The target is a DUF1653 domain-containing protein from Clostridium pasteurianum.

Target sequence: MYRYYRHFKGNWYVVRSIGRDTDTIKSKVAYQTLYSNTEKNIKEGDEFYRDYDEFIVETDKEKYPNAEQKYRFMNVEELKKQLGEERVKEMVNNELFGGR

Starting antibody Fv, numbered sequentially along the heavy (H:) and light (L:) chains, whose prefixes set its residues apart from the target's: VH: DVKLVESGGGLVKLGGSLKLSCAASGFTDDGYMESWVRQTPEKRLELVAVIIQGLGFTYYPDTVKGRFTISRDNAQNTLYLQMSSLKSEDTALYYCARDDPNGYIGLEYWGQGTTLTVSS VL: DVVMTQTPLSLPVSLGDQASISCRSSQSLLSPNGQYRLHWYLQKPGQSPKLLIYKVSNRASGVPDRFSGSGSGTDFTLKISRVEAEDLGVYFCSQYAFNLSTFGGGTKLEIK

Structure prediction before any mutation:
């Protein structure tokens, strides 16, 4: 099941799966970017893996006091609960579609 | 193999209503952007409705806003277009289409289309 | 709405010729994240449109390398280096940088 997630800096992803490493028993998140970043050599659709416990951490509000969302990555339903549907639609329009 | 099949087209009088369906099969993913795109008799392509799976947001151009409603039945994996207050300029071949499962790459999957003819 | 303007409307060619199709948008397609979601579709006679080029210059699966795309800002070009009979049909450009995709008016590639 694909789910849209927003990183607190405004980058969007699709989470493809959450699975367990058979050797370590740790859960991993497989996700793909919905953006490109030439400086970081990221192409839209690139696939990344991250430990689940790193994926669910809270945003560091001391380092990023203007961050709107509580967690570093949040899905759309979580974002709507925290920020309201109109704000999330604005984020999608500006960040996922590139504005206007 | 993946497949999109439109149905429900036909002949409708001015001011009438019609509901189109698009049955999807063979898709194992979700998170698609799903669209209704019409092709006019002049062969122009016009997007008339968008729904994004998982986000739940819908979008319409001003030409159909308030007259057309996109919806889906998640259990049957079926997309709908409810059309009302039909005008002669709505006469077209109506396609359903989906983006790539990685999102926003473009409309990779298209059905065969179903024809709406609006007559006086 | 973003208006997409294609030229020419009709492009007669001989097989083996190079073909070039222009697409211009009414506003910049550059998104805040540096992407151009400008796509090309080919509709062969009697068929549905098929994705040909995505994000300016990336060929869709199974598209031969004689197709290439380029451009930035508001000006984009599709080139076919050596036209073959299977390339005949109507080409559409489309922007997908906004929540409502819009299409160019089409360019019919046909034999002289």
């Amino acid at each position: 099941m694909y789910r849209y997630y927003r990183h607190f800096k405004g980058n969007w992803y699709v989470v493809r799966s959450i699975g367990r490493d058979t050797d370590t028993i740790k859960s991993k998140v497989a996700y793909q970017t919905l953006y490109s970043n030439t400086e970081k050599n990221i192409k839209e659709g690139d696939e990344f893996y991250r430990d689940y416990d790193e994926f669910i951490v809270e945003t560091d509000k001391e380092k990023y006091p203007n961050a709107e969302q509580k967690y570093r990555f949040m899905n759309v339903e979580e974002l709507k609960k925290q920020l309201g549907e109109e704000r999330v639609k604005e984020m999608v329009n500006n960040e996922l579609f590139g504005g206007r | 193999d993946v497949k999109l099949v439109e149905s429900g087209g036909g002949l409708v009088k001015l001011g009438g209503s019609l509901k189109l369906s698009c049955a999807a099969s063979g898709f194992t993913d979700d998170g698609y952007m799903e669209s209704w795109v019409r092709q006019t008799p002049e062969k122009r392509l016009e997007l008339v409705a968008v729904i994004i799976q998982g986000l739940g947001f819908t979008y319409y151009p001003d030409t159909v806003k308030g007259r057309f409603t996109i919806s889906r039945d998640n259990a049957q994996n079926t997309l709908y277009l409810q059309m009302s207050s039909l005008k002669s300029e709505d006469t077209a071949l109506y396609y359903c289409a989906r983006d790539d499962p990685n999102g926003y790459i473009g409309l990779e999957y298209w059905g065969q289309g179903t024809t709406l003819t609006v007559s006086s | 709405d973003v208006v997409m303007t294609q030229t020419p409307l009709s492009l007669p060619v001989s097989l083996g010729d190079q073909a070039s199709i222009s697409c211009r948008s009414s506003q910049s397609l550059l998104s805040p994240n540096g992407q151009y979601r400008l796509h090309w579709y080919l509709q062969k006679p009697g068929q549905s449109p098929k994705l040909l080029i995505y994000k300016v210059s990336n060929r869709a699966s199974g598209v031969p390398d004689r197709f290439s795309g380029s451009g930035s800002g508001t000006d984009f070009t599709l080139k076919i280096s050596r036209v073959e009979a299977e390339d005949l049909g109507v080409y559409f450009c489309s922007q997908y940088a906004f929540n409502l995709s819009t299409f160019g008016g089409g360019t019919k590639l046909e034999i002289k």

All structures and outcomes here are computed rather than measured, and real binding may differ.

Round 1 combines H:T58Q, H:N102E and H:Y104V, and computed binding goes down. In the starting design, H:T58 in CDR-H2 grazes K89, while in CDR-H3, H:N102 hydrogen-bonds to R16 and H:Y104 rests against L34 and L96. Valine offers less surface than tyrosine, but the variant cannot be placed reliably, so no one substitution can be blamed. The start remains the reference, the best design so far.

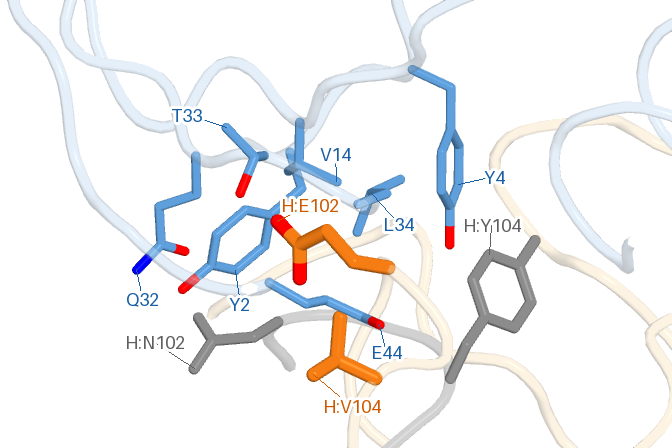
H:N102E and H:Y104V overlaid on the earlier pose near Y4, L34 and E44, with old side chains gray, new ones orange and target residues blue. These views use one predicted model apiece and draw its polar contacts as dashes; a bond that most other predictions lack is treated as absent in the text.

Round 2 tries L:F98W in CDR-L3, which is disfavored by the calculation. The phenylalanine lies against R100, whereas the tryptophan variant has no dependable pose. The larger ring may be hard to accommodate beside this target loop.

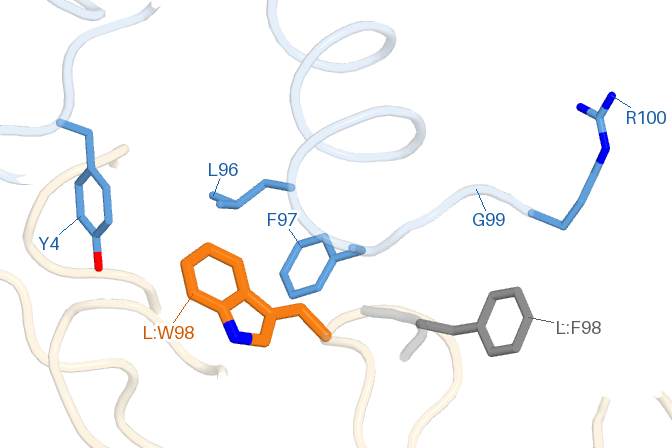
L:F98W overlaid on the earlier pose near F97, G99 and R100.

In round 3, H:D29L, H:D30F and H:G103S together give a poorer predicted binder. The original residues do little at the interface: H:D29 has no lasting contact, H:D30 brushes M1 and H:G103 brushes E44. The variant's placement is uncertain, and these contacts do not explain the loss.

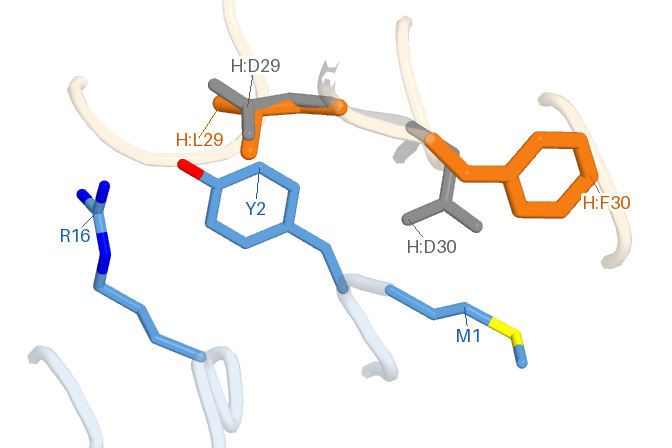
H:D29L and H:D30F overlaid on the earlier pose near M1, Y2 and R16.

Round 4 introduces H:D29G, H:F57L and L:N99V, and the modelled interaction gets much stronger. Position H:29 stays out of steady contact. H:F57 lay against K80, V88 and K89, and as the pose shifts, leucine settles on K89 and V92. L:V99 keeps the asparagine's contact with F97, adds packing on N93 and hydrogen-bonds to N93 through its own backbone.

Neighbors rearrange too. H:Y59 leaves N93 and F97 to hydrogen-bond with the backbone of K89, the H:T58 backbone bonds to K89, and L:R37 bonds to the F97 backbone, while H:L55 loses its bond to K80. Compact aliphatic side chains may fit this helical surface better, though the credit belongs to the set. All three substitutions enter the reference.

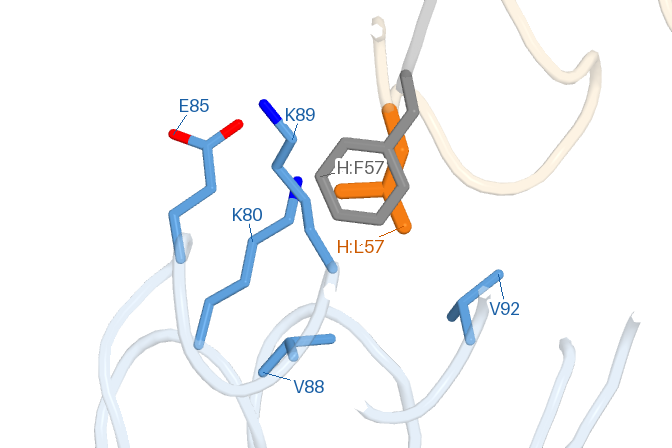
H:F57L among K80, V88, K89 and V92.

Round 5 makes H:G54S in CDR-H2, which is expected to help. Serine, like the glycine before it, only skims Y4. The differences lie elsewhere: the H:G56 backbone bonds to K80, H:L57 gains packing on K80, and L:P32 forms a backbone-to-backbone bond with S36, although L:R37 loses its bond to F97. Serine is less flexible than glycine and may steady the loop in a useful shape. It is carried forward.

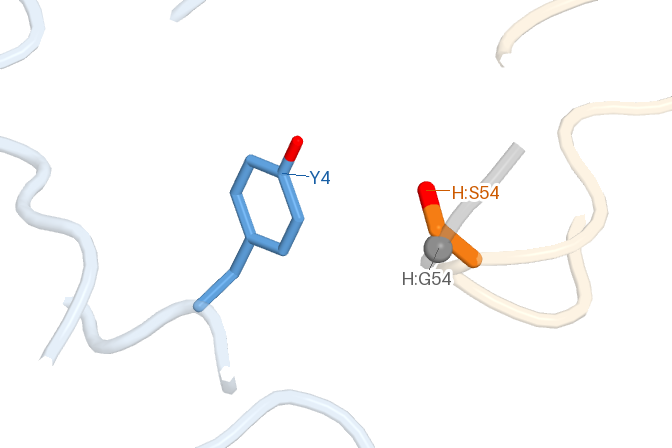
H:G54S beside Y4.

With H:Y104N in round 6, computed binding is essentially unchanged. The tyrosine no longer has a steady target contact in the current pose, and asparagine finds none, which probably explains the indifference. The reference keeps tyrosine.

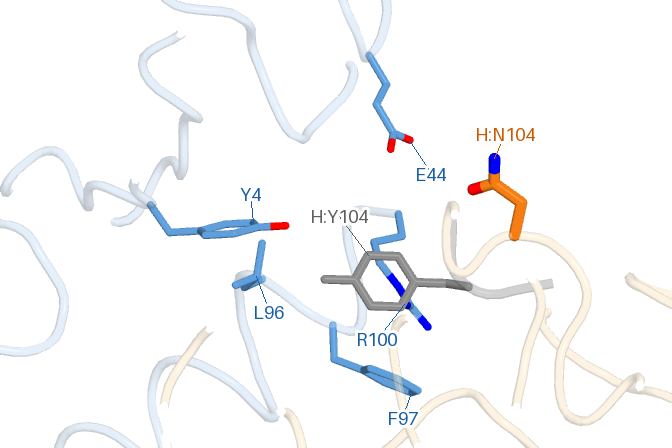
H:Y104N with E44, L96, F97 and R100.

Round 7 brings H:P101R, H:I105L and L:F98G, a combination favored by the calculation. Neither CDR-H3 position holds the target before or after. L:F98 lay against N93, G98 and G99, while glycine only brushes N93 and F97. The pose shifts, and CDR-L1 gives up hydrogen bonds to S36 and E44. Lost contacts do not explain a gain, though removing the ring or reshaping CDR-H3 might let the remaining interface sit more comfortably. This variant becomes the reference.

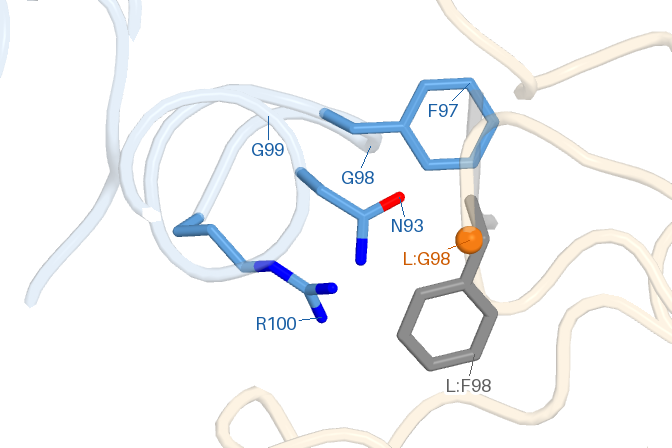
L:F98G near N93, F97, G98 and G99.

Round 8 tests H:G56R, H:L57D and L:V99M, and the modelled interaction gets much weaker. In the reference, the H:G56 backbone bonds to K80, H:L57 nestles among K80, K89 and V92, and L:V99 engages N93 and F97. The variant has no trustworthy pose. Aspartate may be a poor substitute where leucine covers a valine and, presumably, the hydrocarbon stems of lysines, but its effect is not isolated.

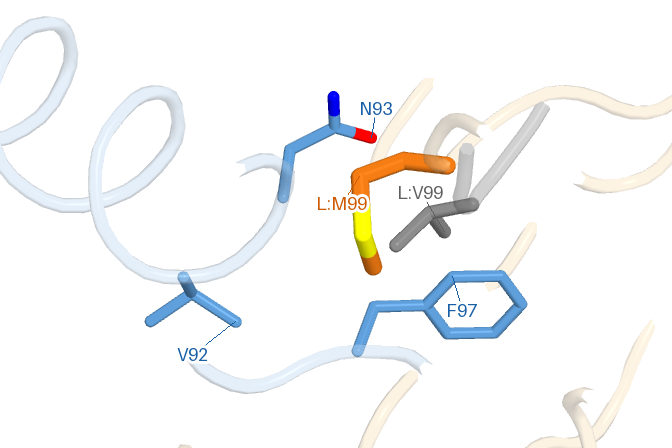
L:V99M overlaid on the earlier pose near V92, N93 and F97.

In round 9, H:Y59M in CDR-H2 yields a far poorer predicted binder. Tyrosine both lies against K89 and hydrogen-bonds to its backbone. Methionine keeps the packing but has no hydroxyl to make the bond. The pose shifts, and a new contact between L:P32 and G98 does not compensate.

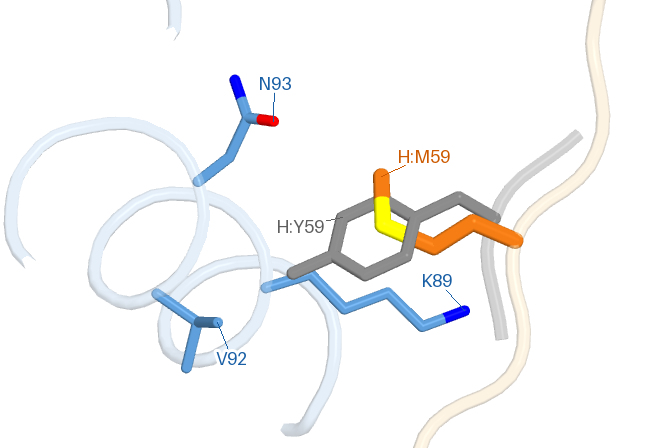
H:Y59M near K89, V92 and N93.

Round 10 places arginine at the same site, H:Y59R, and computed binding falls sharply. No reliable pose emerges. Arginine can donate hydrogen bonds, but it is flexible and would bring positive charge next to K89, so it probably cannot reproduce the tyrosine's fit.

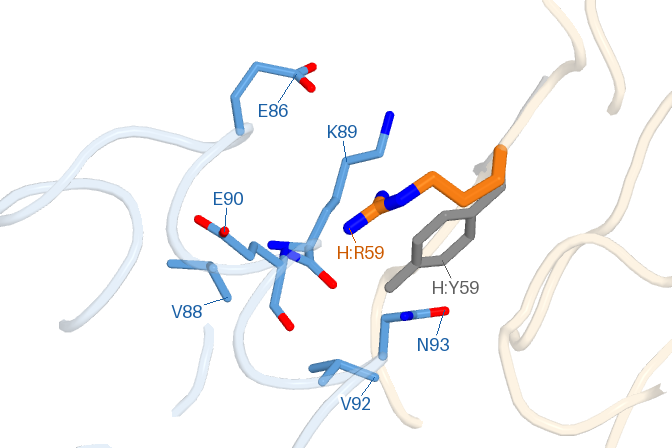
H:Y59R overlaid on the earlier pose near K89, E90 and N93.

Round 11 joins H:Y59Q, H:G103K and L:G98L, which is expected to hurt greatly. The tyrosine that grips K89 is removed, and side chains replace glycines that only skim the target around F97. The variant's position is unresolved. Given the single substitutions at H:59, losing tyrosine could be enough to account for this.

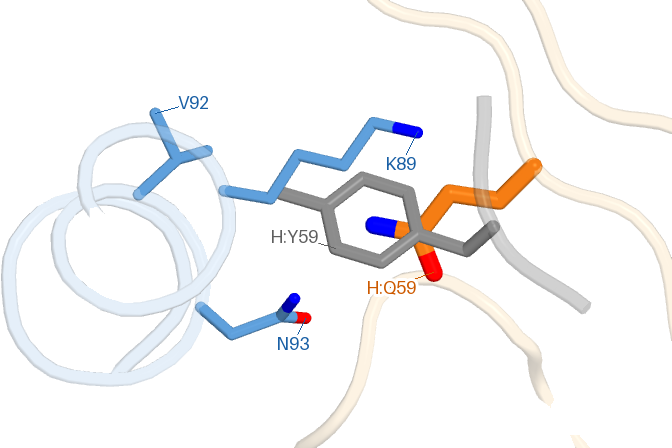
H:Y59Q near K89, V92 and N93.

Round 12 applies H:Y59S, L:N33D and L:Y96H, and the calculation strongly disfavors them. Serine has a hydroxyl but much less reach than tyrosine, and it loses touch with K89. L:H96 only grazes F97, against which L:Y96 packed. In the shifted pose, position L:33 moves from the fringe of G99 and R100 to a backbone bond with S36, but its aspartate presses against the like-charged E44. New contacts from H:I52 to F97 and from L:P32 to S36 and E95 do not offset the damage.

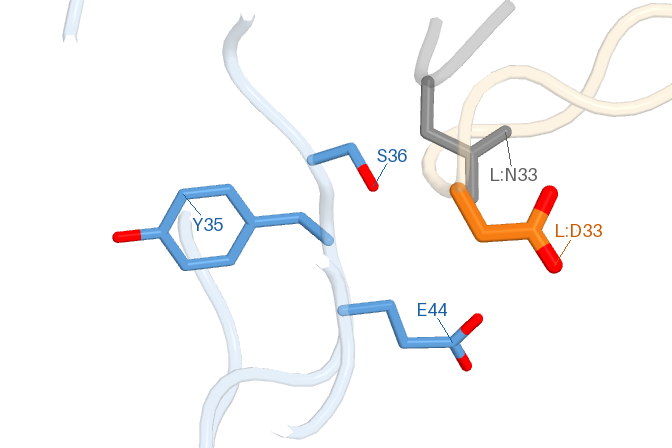
L:N33D near Y35, S36 and E44, with the old binder overlaid on the new pose.

With H:M33F, H:L55E and H:G56R in round 13, the modelled interaction gets weaker. H:F33 keeps the methionine's contact with F97 and adds Y4. H:E55 still lies on Y4 and bonds to its backbone, but trades the leucine's V92 contact for V76. The backbone bond to K80 passes from position H:56 to H:55, leaving the arginine loosely near K80 and E85. Putting a charge among hydrophobic residues may cost more than the added contacts return.

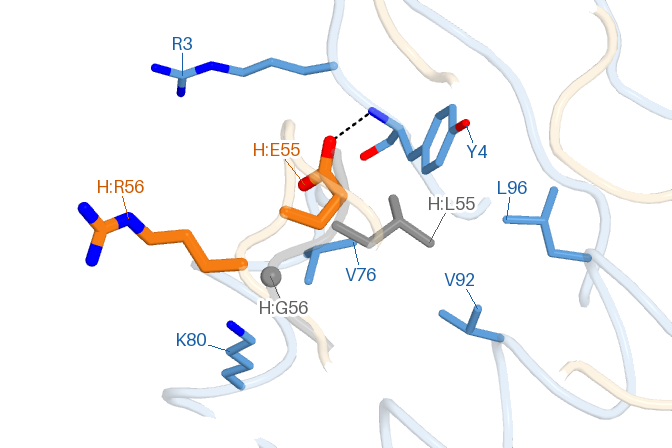
H:L55E and H:G56R near Y4, V76, K80 and V92.

Round 14 makes H:T58V, and predicted binding stays about level. Both residues bond to K89 through their backbone, so the threonine hydroxyl appears dispensable. The reference retains threonine.

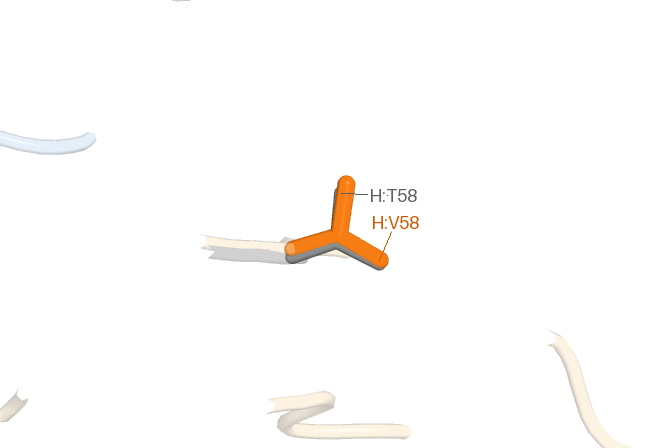
H:T58V, with no target residue close enough to be drawn.

Round 15 combines H:L57A, H:N102D and H:G103Y, producing a much poorer predicted binder. Alanine removes most of the side chain that covered K80, K89 and V92. Aspartate adds charge where H:N102 rested on F97, and tyrosine adds bulk next door. Any of these could matter, and the variant has no credible pose to distinguish them.

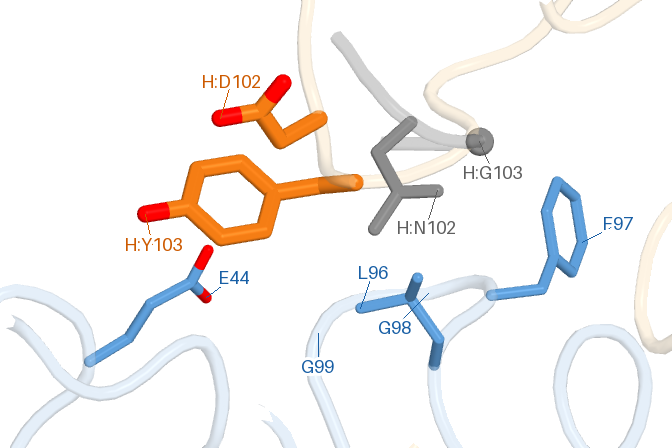
H:N102D and H:G103Y overlaid on the earlier pose near L96, F97 and G98.

Round 16 tries H:T58G, H:G103R and L:S31T, which is expected to hurt. H:G58 preserves the backbone bond to K89, and L:T31 just reaches G98. Where glycine brushed F97, H:R103 forms a salt bridge with E44 and bonds to the L34 backbone, but it also approaches the positive R100. H:Y104 gains a bond to E44 and L:P32 contacts G99, while H:G56 loses its bond to K80. Charge repulsion or a looser CDR-H2 may outweigh the gains.

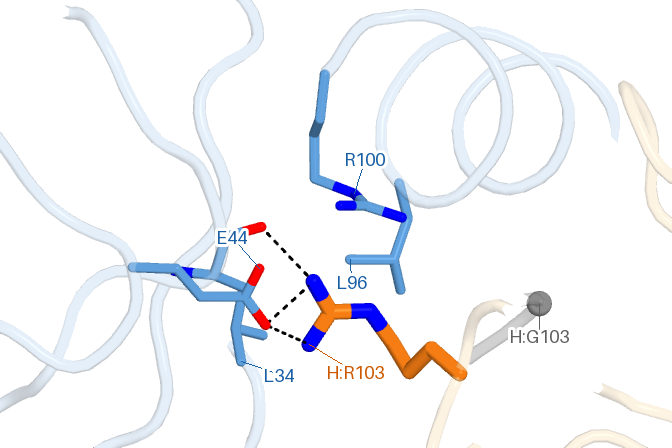
H:G103R near L34, E44 and R100, with the old binder overlaid on the new pose.

In round 17, L:S31W, L:P32D and L:Y96W send computed binding down. The two CDR-L1 positions had no steady contact; now L:W31 lies on G98 and G99, and L:D32 brushes G99 and R100. L:W96, however, only grazes F97, although H:Y32 gains packing there. Contacts near the target's C-terminus may be poor compensation for the fit of L:Y96.

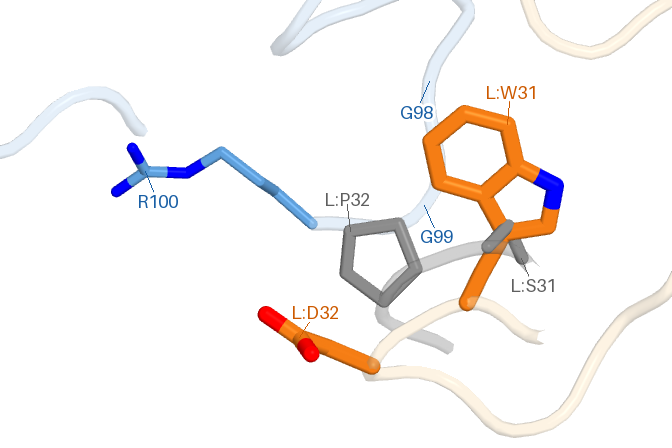
L:S31W and L:P32D near G98, G99 and R100.

Round 18 tests H:Y59L, and the modelled interaction becomes far weaker. Leucine keeps the packing on K89 but loses the hydrogen bond, and L:V99 no longer packs against N93. As with methionine, hydrophobic contact alone seems insufficient here.

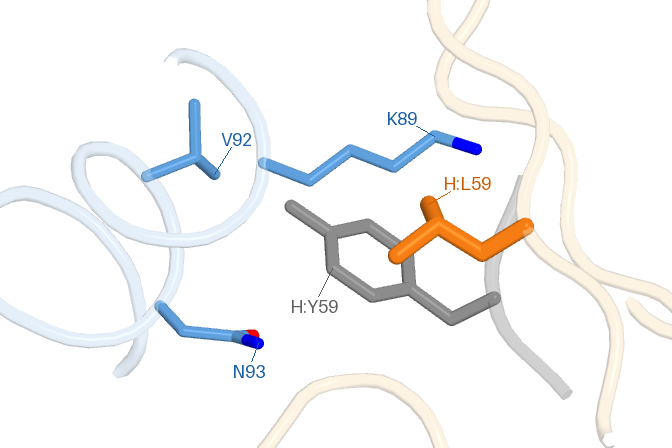
H:Y59L near K89, V92 and N93.

The best design overall is the reference from round 7, carrying H:D29G, H:G54S, H:F57L, H:P101R, H:I105L, L:F98G and L:N99V. It is a far better predicted binder than the start, with a confidently modelled interface.

Final sequence: VH: DVKLVESGGGLVKLGGSLKLSCAASGFTGDGYMESWVRQTPEKRLELVAVIIQSLGLTYYPDTVKGRFTISRDNAQNTLYLQMSSLKSEDTALYYCARDDRNGYLGLEYWGQGTTLTVSS VL: DVVMTQTPLSLPVSLGDQASISCRSSQSLLSPNGQYRLHWYLQKPGQSPKLLIYKVSNRASGVPDRFSGSGSGTDFTLKISRVEAEDLGVYFCSQYAGVLSTFGGGTKLEIK

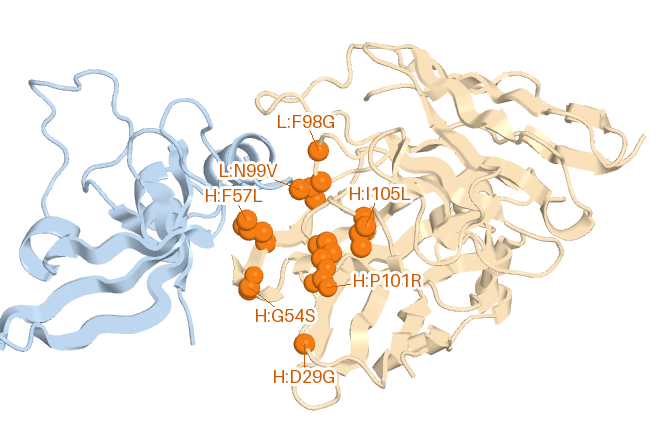
The final complex, with the target pale blue, the binder pale orange and side chains that differ from the start as orange spheres.

The predictions favor a binder that grips the target's helical surface at K80, K89, V92 and N93 with CDR-H2 and CDR-L3, while surrounding F97. The clearest preference is for tyrosine at H:59, whose ring and hydroxyl can pack on K89 and reach its backbone together. Leucines at H:55 and H:57 cover Y4, V92 and the lysines, and serine is preferred to glycine at H:54. The backbones of H:G56 and H:T58 bond to K80 and K89, with valine tolerated at H:58. Around F97, the favored arrangement is H:M33, H:N102, L:R37, L:Y96 and L:V99, the last also holding N93, with glycine at L:98.

The calculations argue most firmly against replacing H:Y59. Mostly on the evidence of combined substitutions, they also discourage charge at H:55 through H:57, shrinking H:L57, giving H:G103 a side chain and replacing L:Y96. Extra contacts toward E44 or the target's C-terminal residues are not in themselves expected to strengthen binding.